User: The target is the SbsA Ig-like domain-containing protein from Eubacteriales.

Target sequence: MKLCNDTITVFNAKLDQTLDATVYVPTVIHGVSWYGGEKSTVDANGLKAASQYTIRIPLKADAGGKSYVDPVYWRNSADVAGLYTLNEGDLMVKGAYTDMLTLPAQIKALHGVTILAVTDNRRAPNAPHWKVVGT

Starting minibinder: SNMTPEEIEREIEKIIRGVKEKGPDYDKEEGFRSIEKLKSVVSPEIYQKFLIYFLNLVEAAANPDAKEIEENAIKFLRKLAKRAIEILRNN

Predicted complex (target, then binder):
């Protein structure tokens, strides 16, 4: 994986059972690739403008000592200290942010994205990684 | 030193009213002093939630485009106050 010089923050959705509300737990990850930008596309209904980003997270990226777990494991964990995941509906921004978010709208000021898809490329022989697509 | 259920509700509503009235001119230190009173009455976990939503409220009230964030913070400050009151009354 070349040109993995970016830092990102993923905000993992977690139910706060006291409030019965979703909060977004941050993890700063160094050594990733953030690529993309606003694009215009044309389909049967005409011109569309959308922002689309691809983030590639090497298996050995520095997540500040946190360990990746599958989204099912994340959802079922009562204590998520030391853990992070990558899942549809999680939030992601370029840069390092350590504050929990309480609402997805908060990523607008950070120019962030909602994760649409996560592809497990850990079996790639030369560059094991996660591919994340967000908008 | 201990807040009553009625004082918790009054302090939270005072914060909400003050932020709505003053916007960017709200005295954040006054609000922090009110939130700090909760430290001795609620668990550290609940105290941190009060602090997070308080800070979201103050930041959002200074930004006219952040109405959804402001309304979210108000909603959950009130919900946290109700939870704290329930805990106190059930002790």
């Amino acid at each position: 994986m070349k040109l993995c010089n970016d830092t990102i923050t993923v905000f993992n959705a977690k139910l706060d059972q006291t409030l019965d509300a979703t909060v977004y737990v941050p993890t700063v990850i160094h050594g990733v690739s953030w690529y993309g930008g606003e694009k215009s596309t044309v389909d049967a209904n005409g011109l569309k403008a959308a922002s689309q980003y691809t983030i590639r997270i090497p298996l050995k990226a520095d997540a500040g000592g946190k360990s990746y777990v599958d989204p099912v494991y994340w959802r079922n964990s009562a204590d998520v200290a030391g853990l992070y995941t990558l899942n549809e509906g999680d939030l992601m921004v370029k840069g390092a942010y350590t504050d929990m978010l309480t609402l997805p709208a908060q990523i607008k000021a950070l120019h962030g994205v909602t994760i649409l898809a996560v592809t497990d490329n850990r079996r790639a022989p030369n560059a094991p990684h996660w591919k994340v697509v967000g908008t | 030193s201990n807040m009553t259920p009625e004082e918790i509700e009054r302090e939270i509503e005072k914060i909400i009213r003050g932020v709505k009235e003053k916007g960017p001119d709200y005295d954040k230190e006054e609000g922090f002093r009110s939130i700090e009173k909760l430290k001795s009455v609620v668990s550290p976990e609940i105290y941190q939630k009060f602090l997070i939503y308080f800070l979201n409220l103050v930041e959002a009230a200074a930004n006219p485009d952040a109405k959804e964030i402001e309304e979210n913070a108000i909603k959950f400050l009130r919900k946290l106050a109700k939870r704290a009151i329930e805990i106190l009354r059930n002790n």

All structures and outcomes here are computed, and none has been checked by experiment.

What does mutating the binder's asparagine 72 to histidine do?

Reply: The modelled interface is essentially unchanged, so the parent sequence stays. In helix 4, Asn72 rests against the target's Leu103. The larger histidine also reaches the target's Thr102, without evident benefit.

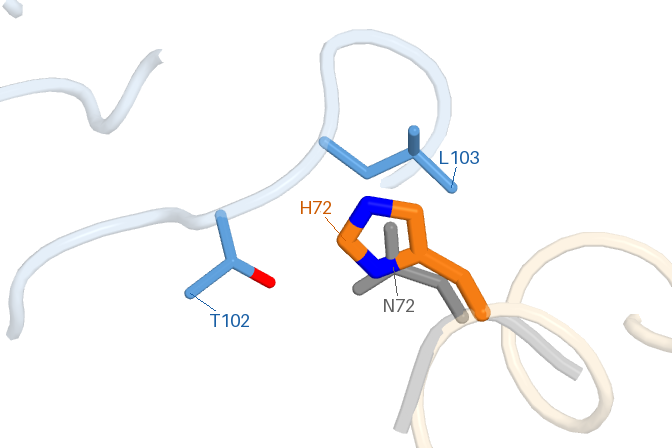
Asparagine 72 to histidine beside target Thr102 and Leu103, with the old side chain gray, the new one orange and target residues blue. These views use one predicted model apiece and draw its polar contacts as dashes; the text counts only contacts that most of the models share.

User: And phenylalanine 76 to leucine?

Reply: This variant scores far below the parent sequence. Phe76, in helix 4, lies against the target's Leu19 and Ala21, while the leucine variant cannot be placed reliably. That hydrophobic patch probably needs the reach and broad face of a ring.

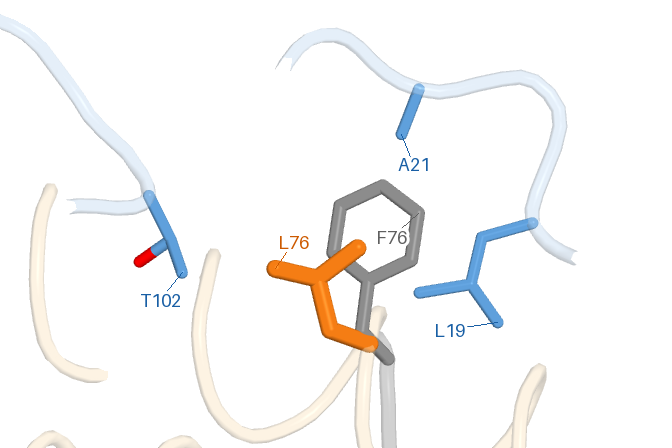
Phenylalanine 76 to leucine, with target Leu19, Ala21 and Thr102.

User: What about arginine 83 to tyrosine?

Reply: The modelled interface improves, and this becomes the parent sequence. Arg83, in helix 4, touches the target's Thr18 and hydrogen-bonds to its backbone. Tyrosine gives up the bond but keeps the contact, so a rigid ring may suit this loop better than a flexible, charged chain.

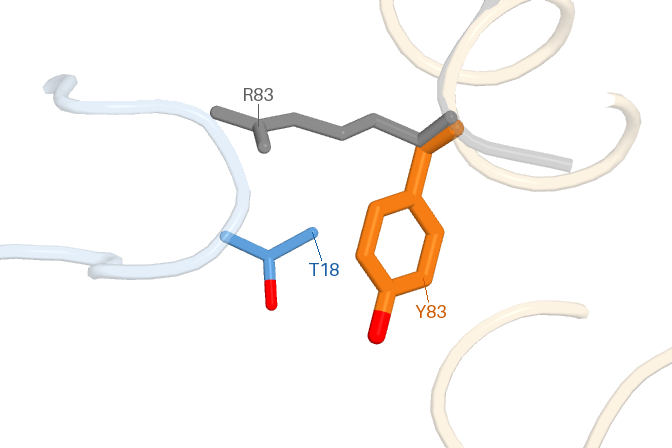
Arginine 83 to tyrosine, with target Thr18.

User: Glutamate 68 to alanine, leucine 80 to methionine and tyrosine 83 to leucine?

Reply: The modelled interaction gets much weaker. The original residues, all in helix 4, meet the target's Leu103, Leu19 and Thr18 respectively. The variant has no dependable binding position, so the loss cannot be traced to one mutation.

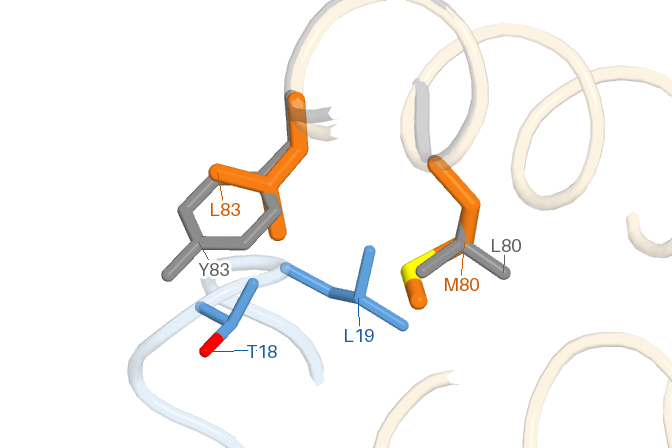
Leucine 80 to methionine and tyrosine 83 to leucine, overlaid on the earlier pose, with target Thr18 and Leu19.

User: Leucine 55 to lysine, asparagine 56 to alanine and asparagine 72 to histidine?

Reply: This is expected to be a stronger binder, and all three mutations carry forward. In helix 3, Leu55 has no lasting target contact, whereas lysine forms a salt bridge with the target's Asp99. Ala56 only grazes the target's Thr102 and Gln106, to which Asn56 hydrogen-bonds.

His72 trades asparagine's hydrogen bond to Thr102 for one to that residue's backbone, and lies against both it and Leu103. The binder's Ile52 also gains contact with the target's Met100. Histidine alone was neutral earlier, so the gain probably involves the other mutations or the combination.

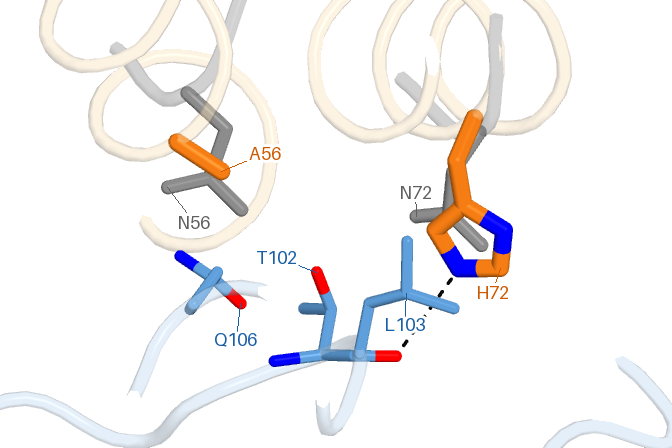
Asparagine 72 to histidine and asparagine 56 to alanine, with target Thr102, Leu103 and Gln106.

User: Lysine 49 to arginine, glutamate 68 to serine and phenylalanine 76 to leucine?

Reply: The modelled interface deteriorates sharply, leaving the binder's placement uncertain. In the parent sequence, Lys49 of helix 3 forms a salt bridge with the target's Asp16, and Glu68 touches the target's Leu103. Arginine keeps the charge and serine shortens the reach, but Leu76, already damaging alone, could account for the drop.

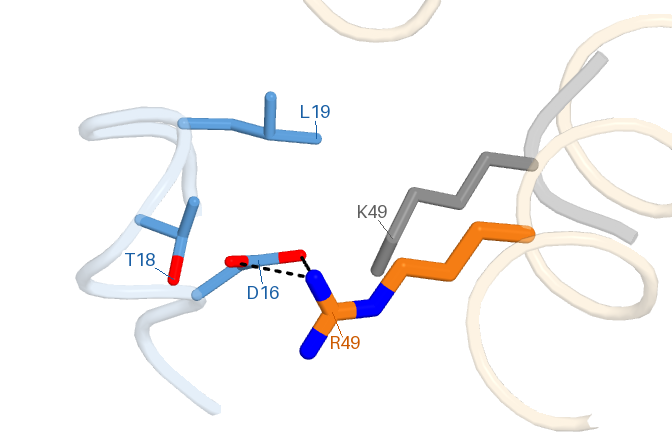
Lysine 49 to arginine, with target Asp16, Thr18 and Leu19.

User: Lysine 22 to asparagine, phenylalanine 76 to leucine and lysine 79 to arginine?

Reply: A much weaker binder is expected. Position 22, in helix 1, stays out of the interface. Leu76 leaves the target's Leu19 and Ala21 for Thr102. In helix 4, Arg79 keeps lysine's hydrogen bond to the Leu19 backbone and adds one to the target's Asp20 backbone, but stops nestling against Leu19. The binder's Lys55 loses its salt bridge, and Lys49 fits less closely against Asp16.

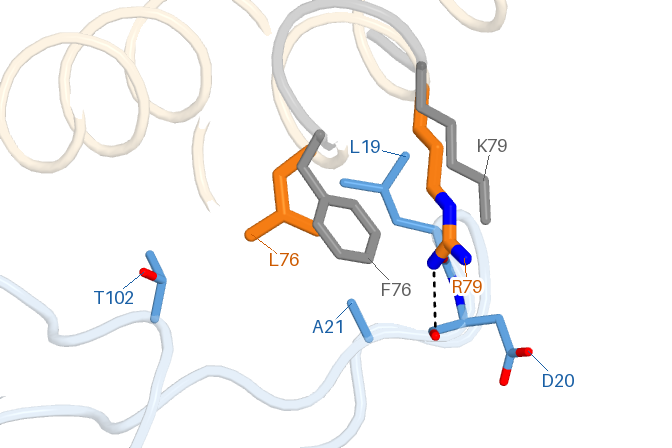
Lysine 79 to arginine and phenylalanine 76 to leucine, with target Leu19, Asp20, Ala21 and Thr102.

User: Lysine 55 to methionine, alanine 56 to proline and glutamate 68 to arginine?

Reply: It scores below the parent sequence. Uncharged Met55 loses the salt bridge to the target's Asp99. Pro56, like alanine, only brushes the target and may strain helix 3, while Arg68 still touches the target's Leu103. Lys49 again loosens against Asp16. The lost charge pair and the proline are both plausible causes.

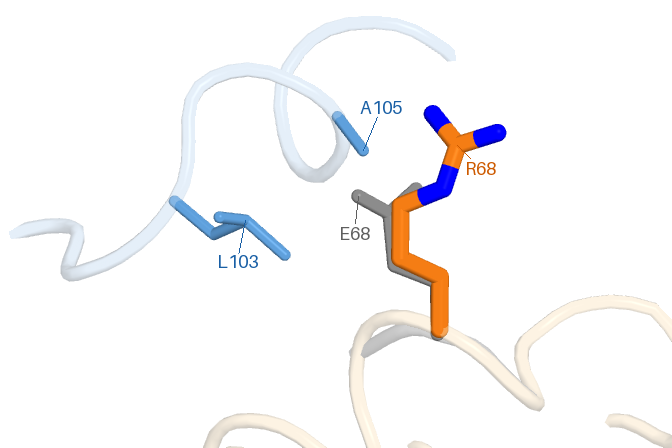
Glutamate 68 to arginine, with target Leu103 and Ala105.

User: What about phenylalanine 76 to leucine alone, in the current parent sequence?

Reply: The modelled interaction gets far weaker. Leucine touches the target's Thr102 instead of Leu19 and Ala21, and the binder's Lys49 loses its close fit against Asp16. Being hydrophobic is apparently not enough here.

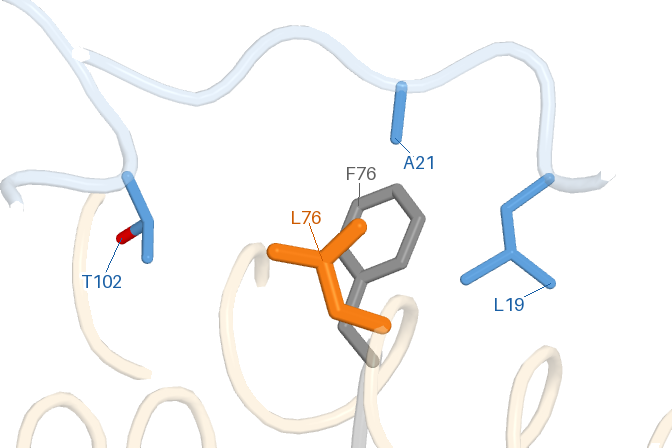
Phenylalanine 76 to leucine, with target Leu19, Ala21 and Thr102.

User: Lysine 49 to proline, phenylalanine 76 to asparagine and tyrosine 83 to phenylalanine?

Reply: The variant scores far lower, with no reliable docking position. Proline removes the charge facing the target's Asp16 and may distort helix 3. Small, polar asparagine replaces the ring over the target's Leu19 and Ala21. Either could overshadow the lost hydroxyl at position 83.

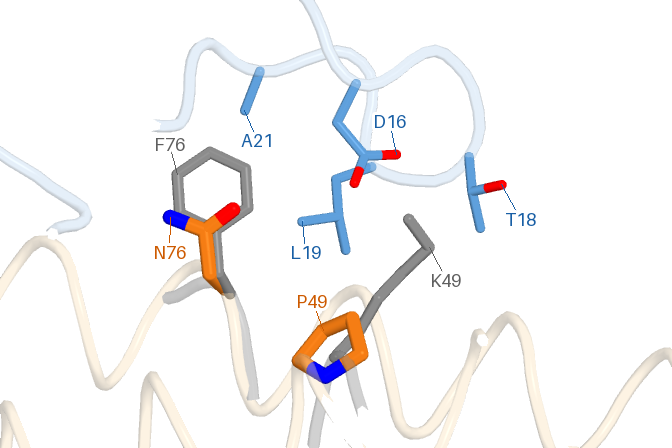
Lysine 49 to proline and phenylalanine 76 to asparagine, with target Asp16, Thr18, Leu19 and Ala21.

User: Isoleucine 52 to valine, alanine 73 to serine and phenylalanine 76 to tyrosine?

Reply: The modelled interaction gets stronger, making this the new parent sequence. Val52, in helix 3, keeps isoleucine's contact with the target's Met100. Position 73, in helix 4, has no lasting target contact either way. Tyr76 preserves the ring against the target's Leu19 and Ala21. These unchanged contacts do not explain the gain.

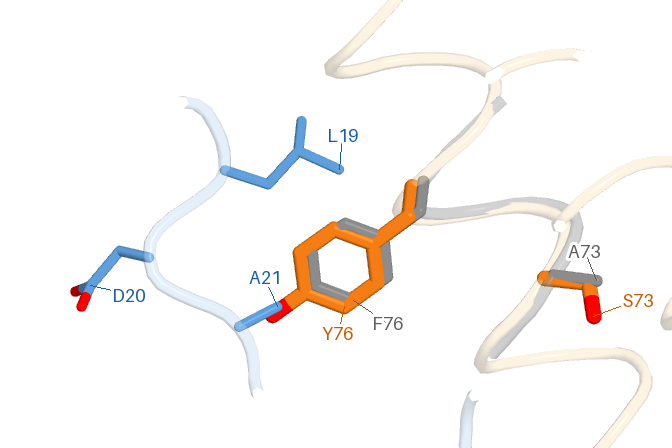
Phenylalanine 76 to tyrosine and alanine 73 to serine, with target Leu19, Asp20 and Ala21.

User: Proline 24 to alanine, glutamine 48 to lysine and tyrosine 76 to leucine?

Reply: This is expected to be a far weaker binder. Neither position 24, in a loop, nor 48, in helix 3, engages the target before or after. Leu76 again leaves the target's Leu19 and Ala21 for Thr102, making it the likely cause.

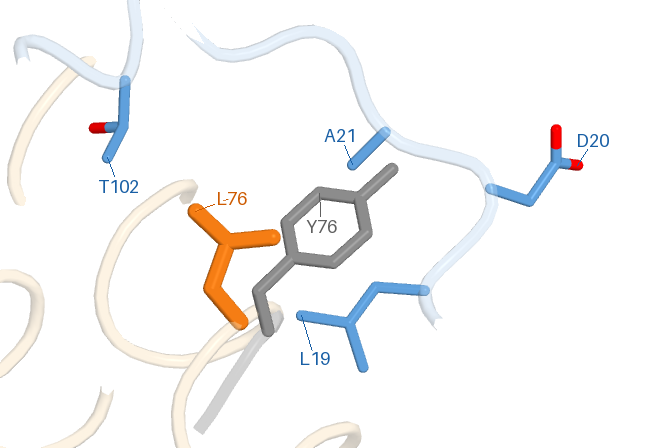
Tyrosine 76 to leucine, with target Leu19, Asp20, Ala21 and Thr102.

User: Glutamate 59 to leucine, histidine 72 to phenylalanine and tyrosine 76 to phenylalanine?

Reply: The modelled interface deteriorates greatly. Glu59, in helix 3, hydrogen-bonds to the target's Gln106, and leucine loses that contact. Phe72 still touches the target's Thr102 and Leu103 but cannot bond to the Thr102 backbone. Phe76 keeps tyrosine's contacts, so suspicion falls on the lost hydrogen bonds.

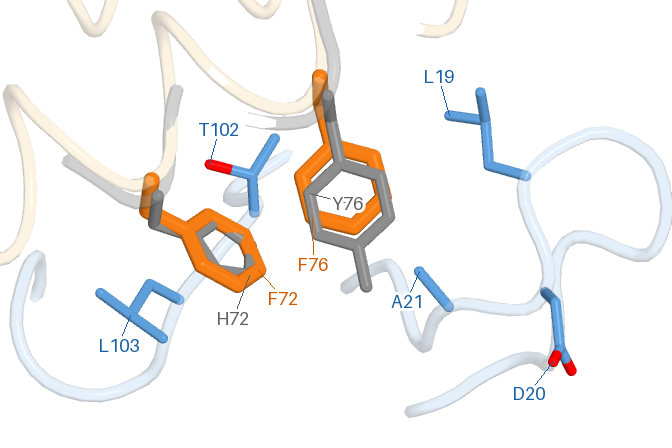
Histidine 72 and tyrosine 76 each to phenylalanine, with target Leu19, Asp20, Ala21, Thr102 and Leu103.

User: And histidine 72 to phenylalanine by itself?

Reply: That scores far below the parent sequence. Phenylalanine touches only the target's Leu103, losing both the contact and the backbone hydrogen bond with Thr102. Since asparagine also serves here, the position seems to need a polar group more than a ring.

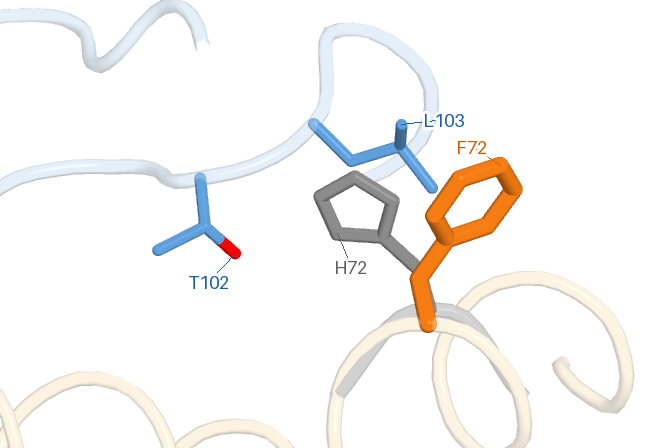
Histidine 72 to phenylalanine, with target Thr102 and Leu103.

User: Tyrosine 53 to leucine, lysine 79 to arginine and tyrosine 83 to lysine?

Reply: The modelled interaction weakens. In helix 3, Tyr53 spans the target's Leu19 and Thr102, but leucine reaches only Thr102. Arg79 adds a hydrogen bond to the target's Asp20 backbone, and Lys83 still touches Thr18. The binder's His72 loses its hold on Thr102, and new contacts from Lys49, Val52 and Ile69 apparently do not compensate.

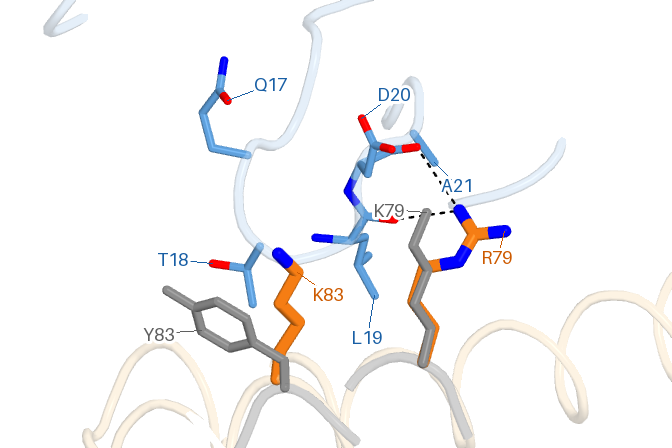
Lysine 79 to arginine and tyrosine 83 to lysine, with target Gln17, Thr18, Leu19, Asp20 and Ala21.

User: Lysine 49 to leucine, tyrosine 53 to leucine and lysine 79 to arginine?

Reply: A weaker binder is expected. Leu49 touches the target's Asp16 and Leu19 but cannot form the salt bridge. Leu53 and Arg79 no longer lie against Leu19, though Arg79 keeps the backbone hydrogen bond. The binder's Ile69 gains the target's Leu103. This variant shares two mutations with the previous one, so their separate effects remain unclear.

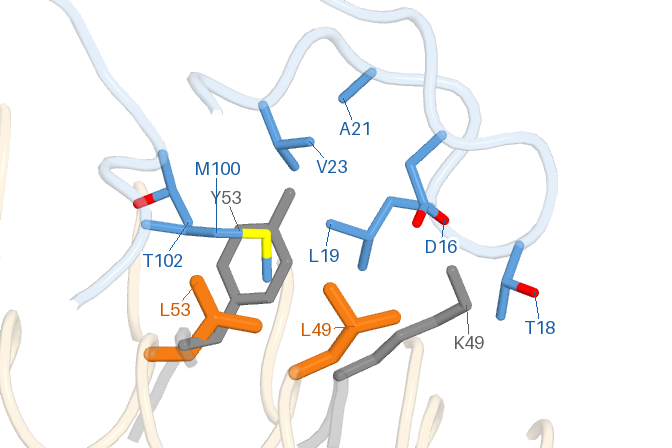
Lysine 49 and tyrosine 53 each to leucine, with target Asp16, Thr18, Leu19, Ala21, Val23, Met100 and Thr102.

User: Lysine 49 to glutamine, histidine 72 to glutamate and lysine 79 to methionine?

Reply: The modelled interface deteriorates severely, and no trustworthy arrangement emerges. These mutations remove the charge paired with the target's Asp16 and the likely hydrogen-bond donors to its Thr102 and Leu19 backbones. Their individual costs are unknown.

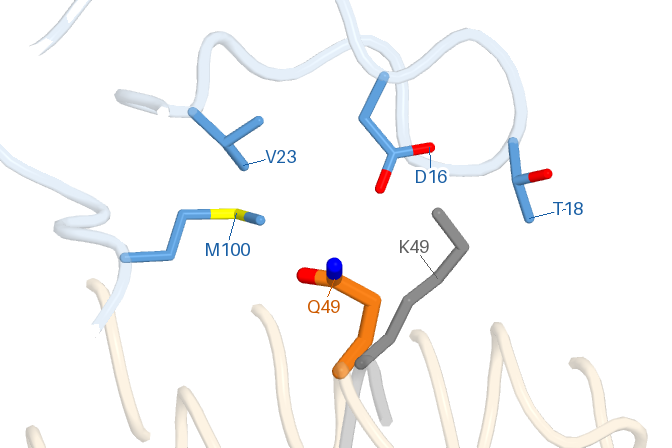
Lysine 49 to glutamine, overlaid on the earlier pose, with target Asp16, Thr18, Val23 and Met100.

User: Glutamate 68 to lysine, leucine 80 to phenylalanine and tyrosine 83 to tryptophan?

Reply: The variant scores far lower than the parent sequence. Lys68 only skims the target's Leu103. Phe80 extends from the target's Leu19 to Ala21, and Trp83 from Thr18 to Leu19. The binder's Ile46 and Lys49 gain contacts too, but Tyr53 loses Leu19, Lys55 its salt bridge and His72 its close fit against Thr102. The bulkier rings may tip the binder away from that side of the site.

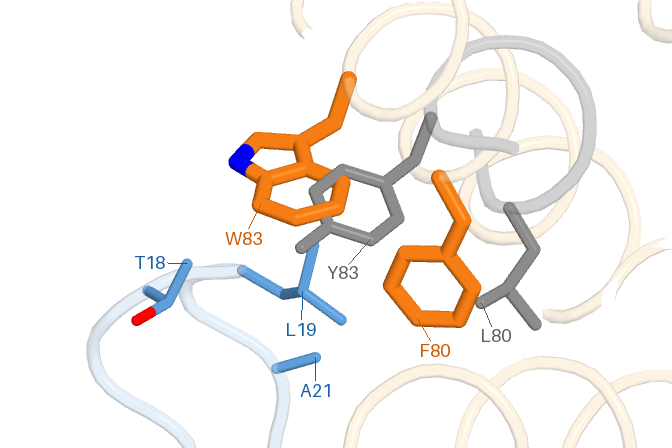
Leucine 80 to phenylalanine and tyrosine 83 to tryptophan, with target Thr18, Leu19 and Ala21.

User: Which design comes out best, and what does this target want?

Reply: The best is the current parent sequence, carrying Val52, Lys55, Ala56, His72, Ser73, Tyr76 and Tyr83. It scores far above the starting design, with a confidently predicted interface.

Final sequence: SNMTPEEIEREIEKIIRGVKEKGPDYDKEEGFRSIEKLKSVVSPEIYQKFLVYFKALVEAAANPDAKEIEEHSIKYLRKLAKYAIEILRNN

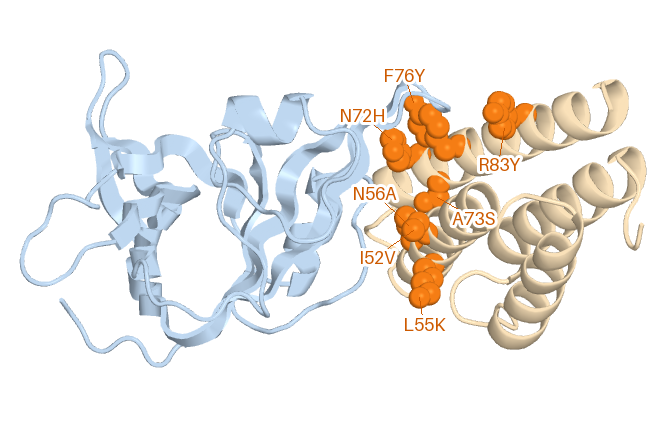
The final complex, with the target pale blue, the binder pale orange and side chains that differ from the start as orange spheres.

The predictions favor binder helices 3 and 4 covering the target's Leu19 while also holding its stretch from Asp99 to Gln106. Single mutations give the clearest guidance: an aromatic ring at 76 against Leu19 and Ala21, a hydrogen-bonding side chain such as histidine at 72 facing Thr102, and tyrosine over arginine at 83 beside Thr18.

With evidence only from combined mutations, they also favor Lys49 and Lys55 opposite the target's Asp16 and Asp99, Glu59 bonding to its Gln106, and Tyr53, Lys79 and Leu80 around its Leu19. The binder's Val52, Glu68 and Ile69 complete the contact surface.

The predictions argue most firmly against leucine at 76 and phenylalanine at 72, and more tentatively against prolines in helix 3, removing the salt bridges, or enlarging 80 and 83 together.